A surface that mixes exposed hydrophobic side chains with carboxylates sets a binder a double problem: it must cover the nonpolar groups while leaving the charges paired or solvated. Such a site, formed largely by a helix and a neighbouring strand, was presented by a type II toxin-antitoxin system HicB family antitoxin from Glycomyces.

The target sequence, possibly a single domain, was: MRYKAIAEAAPEGGWVVAVPSLKGAVTQGEDRADAEFMARDLVATILDTPVESVEITLTEVGGGGVEAVVEAWHAKEWT

The starting nanobody was: QVQLQESGGGLVQTGGSLRLSCKASGRPISDYNVAWSRQAPGKQREFVASIRSSGGSTYYSGSVKGRFTVSRDNAKETVYLQMNDLKPEDSAVYYCAAYGYVFSRYVTTTEQYWGRGTQVTVSS

Folding the sequences together gives this model.
């Protein structure tokens, strides 16, 4: 299963990453490579599947891109 | 907070074996998933292997699968990386990290703690 992820560098170091198609799927990593692994691992955890079954396509975004995704999740009605 | 210390690194010949240890203190290692990463000079850090806190499920990068085994001994507060059939390209500083997720209605919170690393050098 293939998932798109977006990542941005934090001002104080480290990376934040979100998987927009899965509500609430946000995590972080020490560097870009760690952030990619953390996104893969988080998706596998959410779906309760082996980590190797998840593919991540990681795109770097400008500041505020991850926050916009989180805001979009909150803005949608959900029951 | 959990503190991690790697040990077991050293100099070994091609084809040799080493066992790395990641010892936890402060909090039980059983609360955390653990991942091993490595970084060689001038290269980006890369994922090596991981083991989950529950069920003991493991995952390996393609470059180490079949040669490395990650395991956990919660009673000793330790995660191990058994490295067999070592190659010069395995030379790096190896780091362990403890991590976990707390899921909320709107967002996942992640904890992640890193050790200071242990050097592995594989001579040809």

Residues were numbered sequentially along each chain, without an antibody numbering scheme. All complexes were modelled, and the binding outcomes drawn from them were predictions rather than measurements. Each round made one substitution in the template, the best nanobody up to that point.

In round 1, F103W was predicted to be damaging. Phe103 in CDR3 had rested against target Leu42, Thr45 and Ile46. The larger indole may have fitted this patch poorly, although the variant could not be placed reliably.

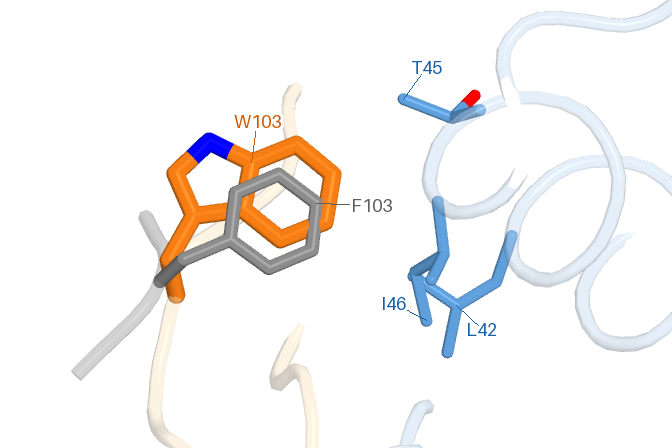
F103W is overlaid on the earlier pose, with the old side chain gray, the new one orange and target Leu42, Thr45 and Ile46 blue. The close-ups each come from a single predicted structure, whose polar contacts are dashed; only those that persist from model to model count as bonds in the text.

Round 2 introduced A35W in CDR1, and the prediction was again damaging. Ala35 had touched target Phe37, probably leaving little room for tryptophan. No dependable pose was available to confirm a clash.

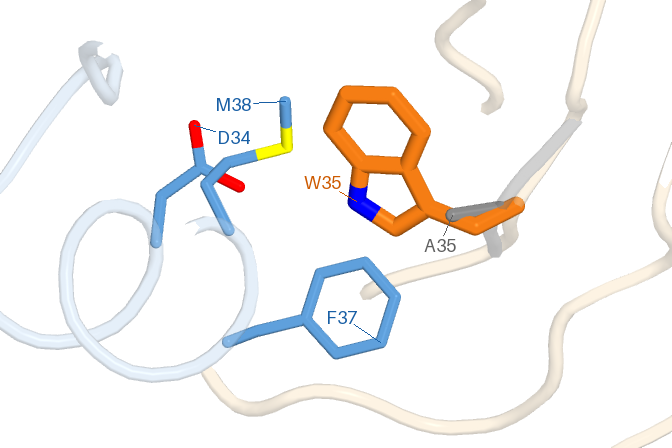
A35W is superimposed on the earlier pose beside target Asp34, Phe37 and Met38.

R52N, in round 3, was predicted to be severely damaging. Arg52 in CDR2 had formed a salt bridge with target Asp41, which a shorter, neutral amide could not reproduce. The new contacts remained uncertain.

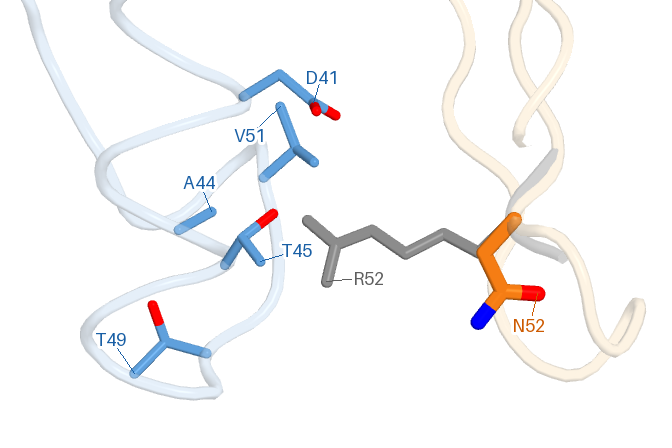
R52N appears on the earlier pose near target Asp41, Ala44 and Thr45.

Round 4 tested Y59L, which was computed to be highly damaging. Tyr59 in CDR2 had lain against target Phe37, Arg40, Val51 and Glu52. Leucine gave no trustworthy pose, perhaps because this spread of residues needed a broad, flat ring.

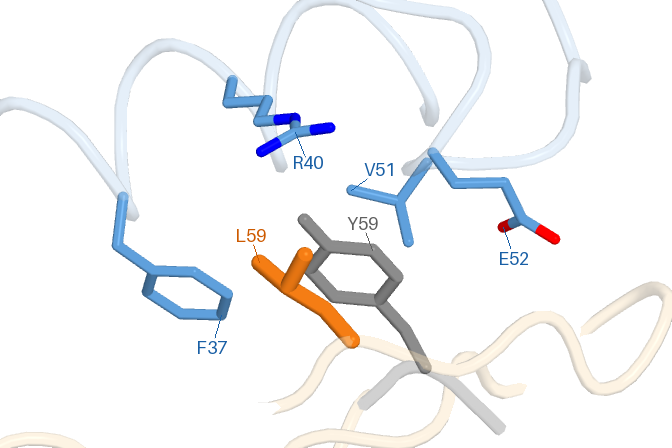
Y59L is shown with target Phe37, Arg40, Val51 and Glu52.

For T108N, in round 5, the predicted effect was strongly damaging. Thr108 in CDR3 had hydrogen-bonded to the backbone of target Gly24 through both main chain and side chain. The variant's placement was unclear, but that geometry plausibly depended on threonine's branching and short-reaching hydroxyl.

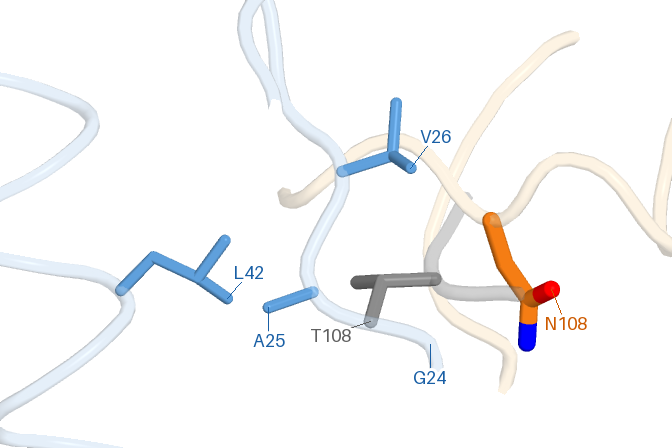
T108N is drawn beside target Gly24, Ala25 and Val26.

The S50G substitution of round 6 was predicted to be very damaging. Ser50 in CDR2 had contacted target Phe37. Glycine, which yielded no reliable complex, may have left a gap or loosened the local backbone.

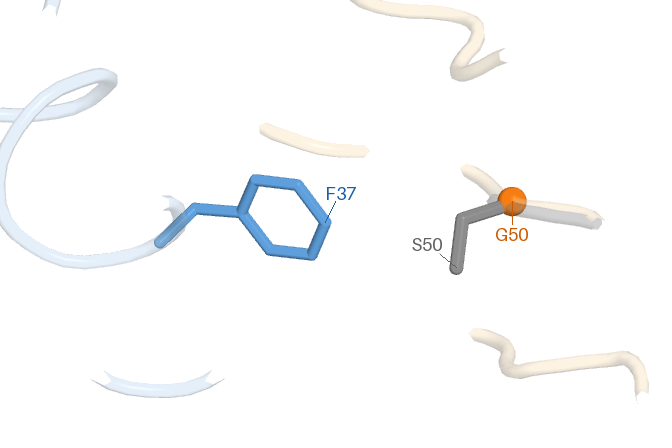
S50G is laid onto the earlier pose next to target Phe37.

Round 7 brought T108R, with a severely damaging prediction. No binding geometry could be assigned with confidence. Like asparagine, arginine lacked the compact hydroxyl that had reached target Gly24, suggesting that hydrogen-bonding ability alone was insufficient.

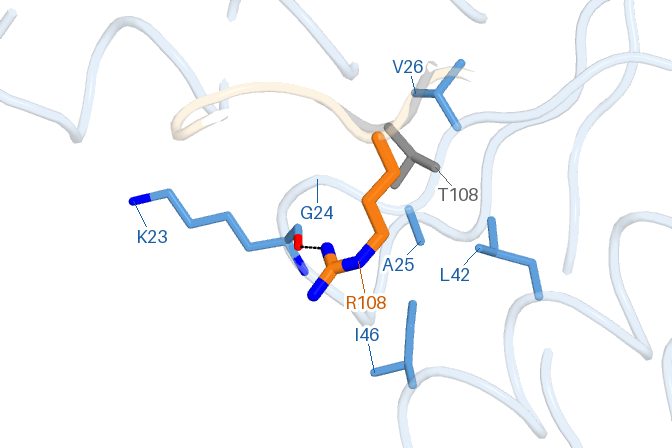
T108R is shown among target Lys23, Gly24, Val26 and Leu42.

In round 8, modelling rated V107G as highly damaging. Val107 in CDR3 had made a hydrophobic contact with target Val26. The new arrangement was uncertain, but glycine presumably gave up that contact and made the loop more flexible.

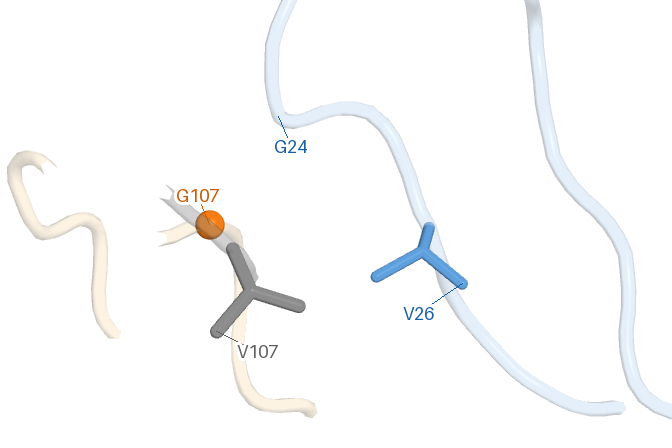
V107G appears with target Gly24 and Val26.

R52G followed in round 9 and was predicted to be strongly damaging. No credible pose emerged. As with asparagine, losing the positive charge opposite target Asp41 was a likely cause.

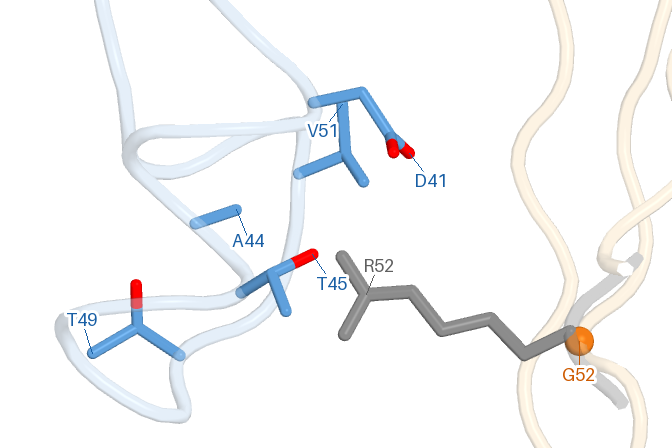
R52G is overlaid on the earlier pose near target Asp41, Ala44 and Thr45.

Round 10 examined Y59M, for which the computed outcome was very damaging. Methionine's contacts could not be established. Its flexibility apparently served no better than leucine's branching in replacing the phenol that had stretched between target Phe37 and Glu52.

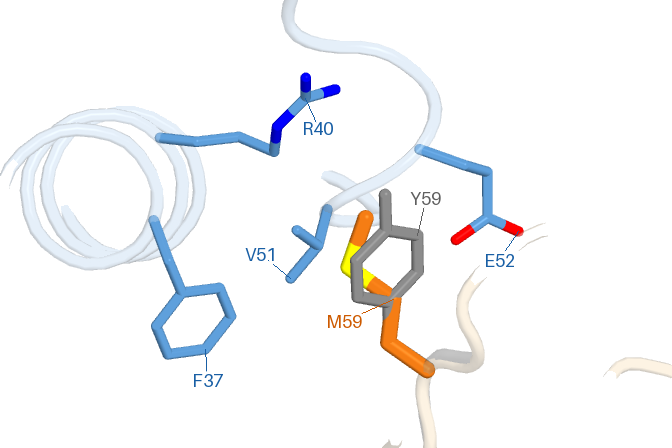
Y59M is set on the earlier pose with target Phe37, Arg40, Val51 and Glu52.

With Y101S, round 11 produced a severely damaging prediction. Tyr101 in CDR3 had covered target Met38, Leu42 and Thr45 while hydrogen-bonding to Asp41 and the Leu42 backbone. Serine kept a hydroxyl but was probably too short for either role, and its pose was unresolved.

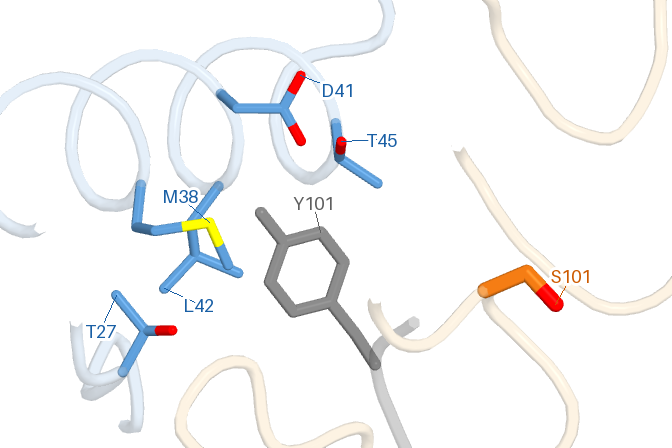
Y101S is superimposed on the earlier pose beside target Met38, Asp41, Leu42 and Thr45.

In round 12, T110N was predicted to be highly damaging. Thr110 in CDR3 had hydrogen-bonded to Thr27 on the target strand. An amide may have been unable to match the hydroxyl's position, though the model was too uncertain to show this.

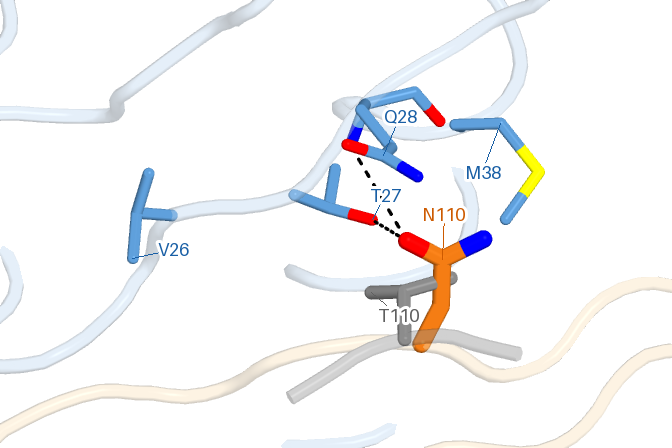
T110N is drawn with target Val26, Thr27, Gln28 and Met38.

Round 13 tested R52Y, computed to be strongly damaging. Tyrosine offered bulk but no charge for target Asp41, and it gave no dependable pose. Together with asparagine and glycine, it pointed to a need for arginine's charge or reach. The starting design remained the template.

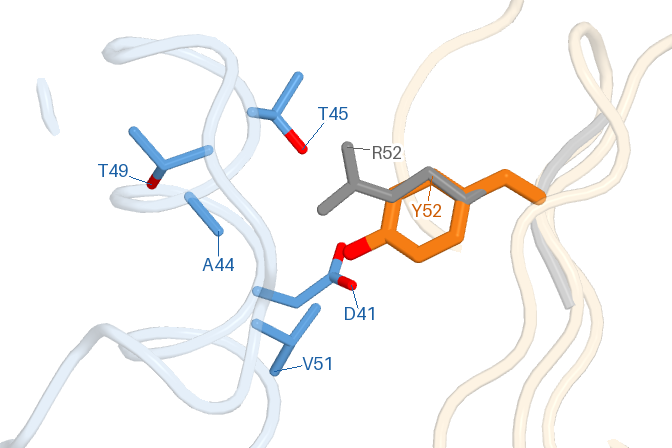
R52Y appears on the earlier pose near target Asp41, Thr45 and Val51.

Q112R, in round 14, was predicted to be advantageous. Gln112 in CDR3 had hydrogen-bonded to target Asp34, whereas arginine formed a salt bridge there and also lay against target Met38. A charged tip on a long aliphatic stem seemingly suited an acid with a hydrophobic neighbour. Although binder Arg45 lost its salt bridge with target Asp31, this variant became the template.

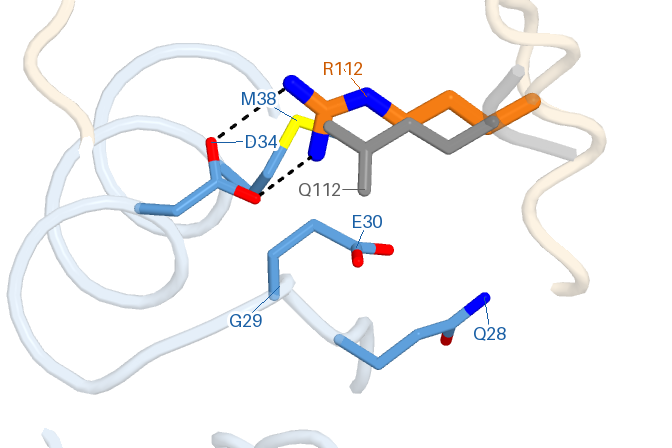
Q112R is shown with target Glu30, Asp34 and Met38.

Round 15 added T110I, and the predicted effect was severely damaging. Isoleucine exchanged the hydrogen bond to target Thr27 for packing against Gln28 and Met38. Elsewhere, binder Arg45 gained a backbone hydrogen bond to target Asp31, and binder Tyr106 lost contact with target Glu77. Since neither an amide nor a branched hydrocarbon could stand in for threonine, its precisely placed hydroxyl probably mattered.

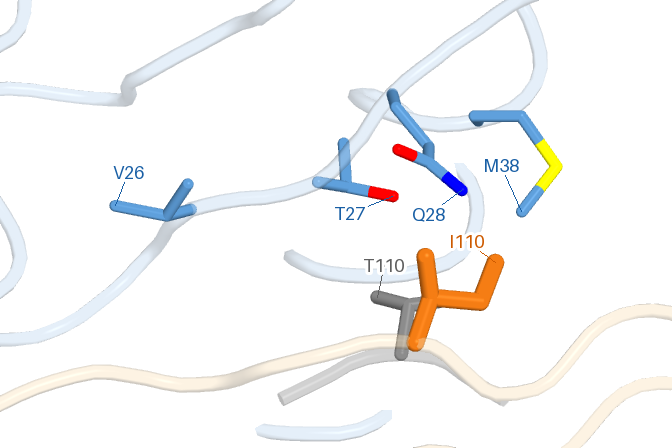
T110I is drawn beside target Thr27, Gln28 and Met38.

For round 16, the substitution was Y101R and the prediction highly damaging. In the template, Tyr101 had contacted target Met38, Leu42 and Thr45, and had both touched and hydrogen-bonded to Asp41. Arginine could not be positioned reliably despite that nearby acid. As with serine, loss of the hydroxyl-bearing ring was a plausible explanation.

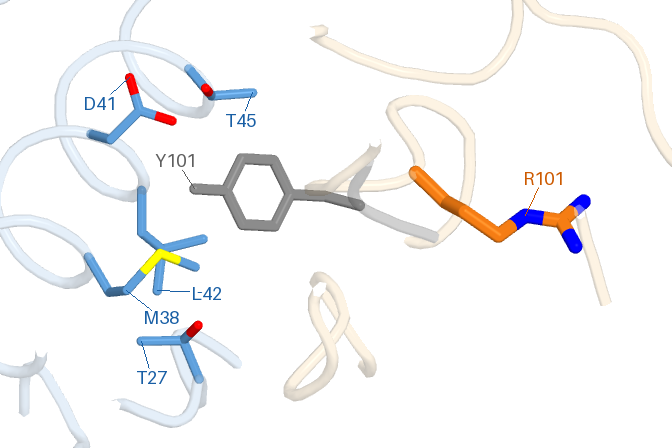
Y101R appears among target Met38, Asp41, Leu42 and Thr45.

In round 17, Y106P was predicted to be advantageous, and it was carried forward. Tyr106 in CDR3 had leaned on target Glu77 in the template, while proline met His74. The adjacent binder residue, Val107, gained contacts with target Gly24, Val70 and Trp73. Proline's constrained backbone may have shaped the loop so that this valine sat more fully against the target.

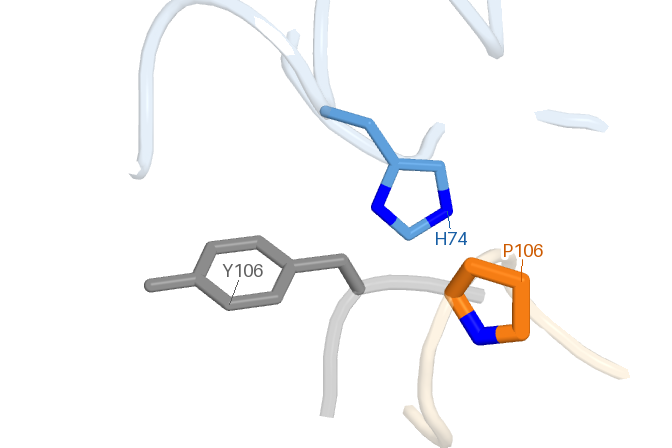
Y106P is shown near target His74, with the old binder laid onto the new pose.

The best design overall was Q112R+Y106P, predicted to be far better than the starting nanobody, with moderate confidence in its modelled interface. Its sequence was: QVQLQESGGGLVQTGGSLRLSCKASGRPISDYNVAWSRQAPGKQREFVASIRSSGGSTYYSGSVKGRFTVSRDNAKETVYLQMNDLKPEDSAVYYCAAYGYVFSRPVTTTERYWGRGTQVTVSS

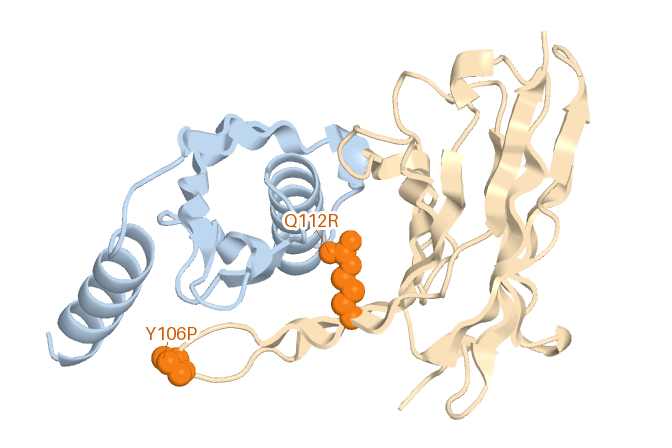
The whole final complex is shown with the target pale blue, the binder pale orange and the Q112R+Y106P side chains as orange spheres.

Taken together, the predictions favored aromatic binder residues along the target helix: Tyr59 over Phe37 and Arg40, Tyr101 combining packing with hydrogen bonds at Asp41 and Leu42, and Phe103 against Leu42, Thr45 and Ile46. Binder Phe47 and Tyr99 also met this helix but were never varied. Along the target strand and adjoining loop, the preference was for the small hydroxyl side chains of binder Thr108 and Thr110, with hydrophobic Val107 preceded by proline. Arginine was favored at binder position 112, opposite target Asp34, and at position 52 in the starting design, although the final model no longer showed the latter's salt bridge. The changes to avoid, by these predictions, were tryptophan at binder positions 35 and 103, glycine at 50 and 107, nonaromatic replacements for Tyr59 and Tyr101, and the loss of Arg52, Thr108 or Thr110.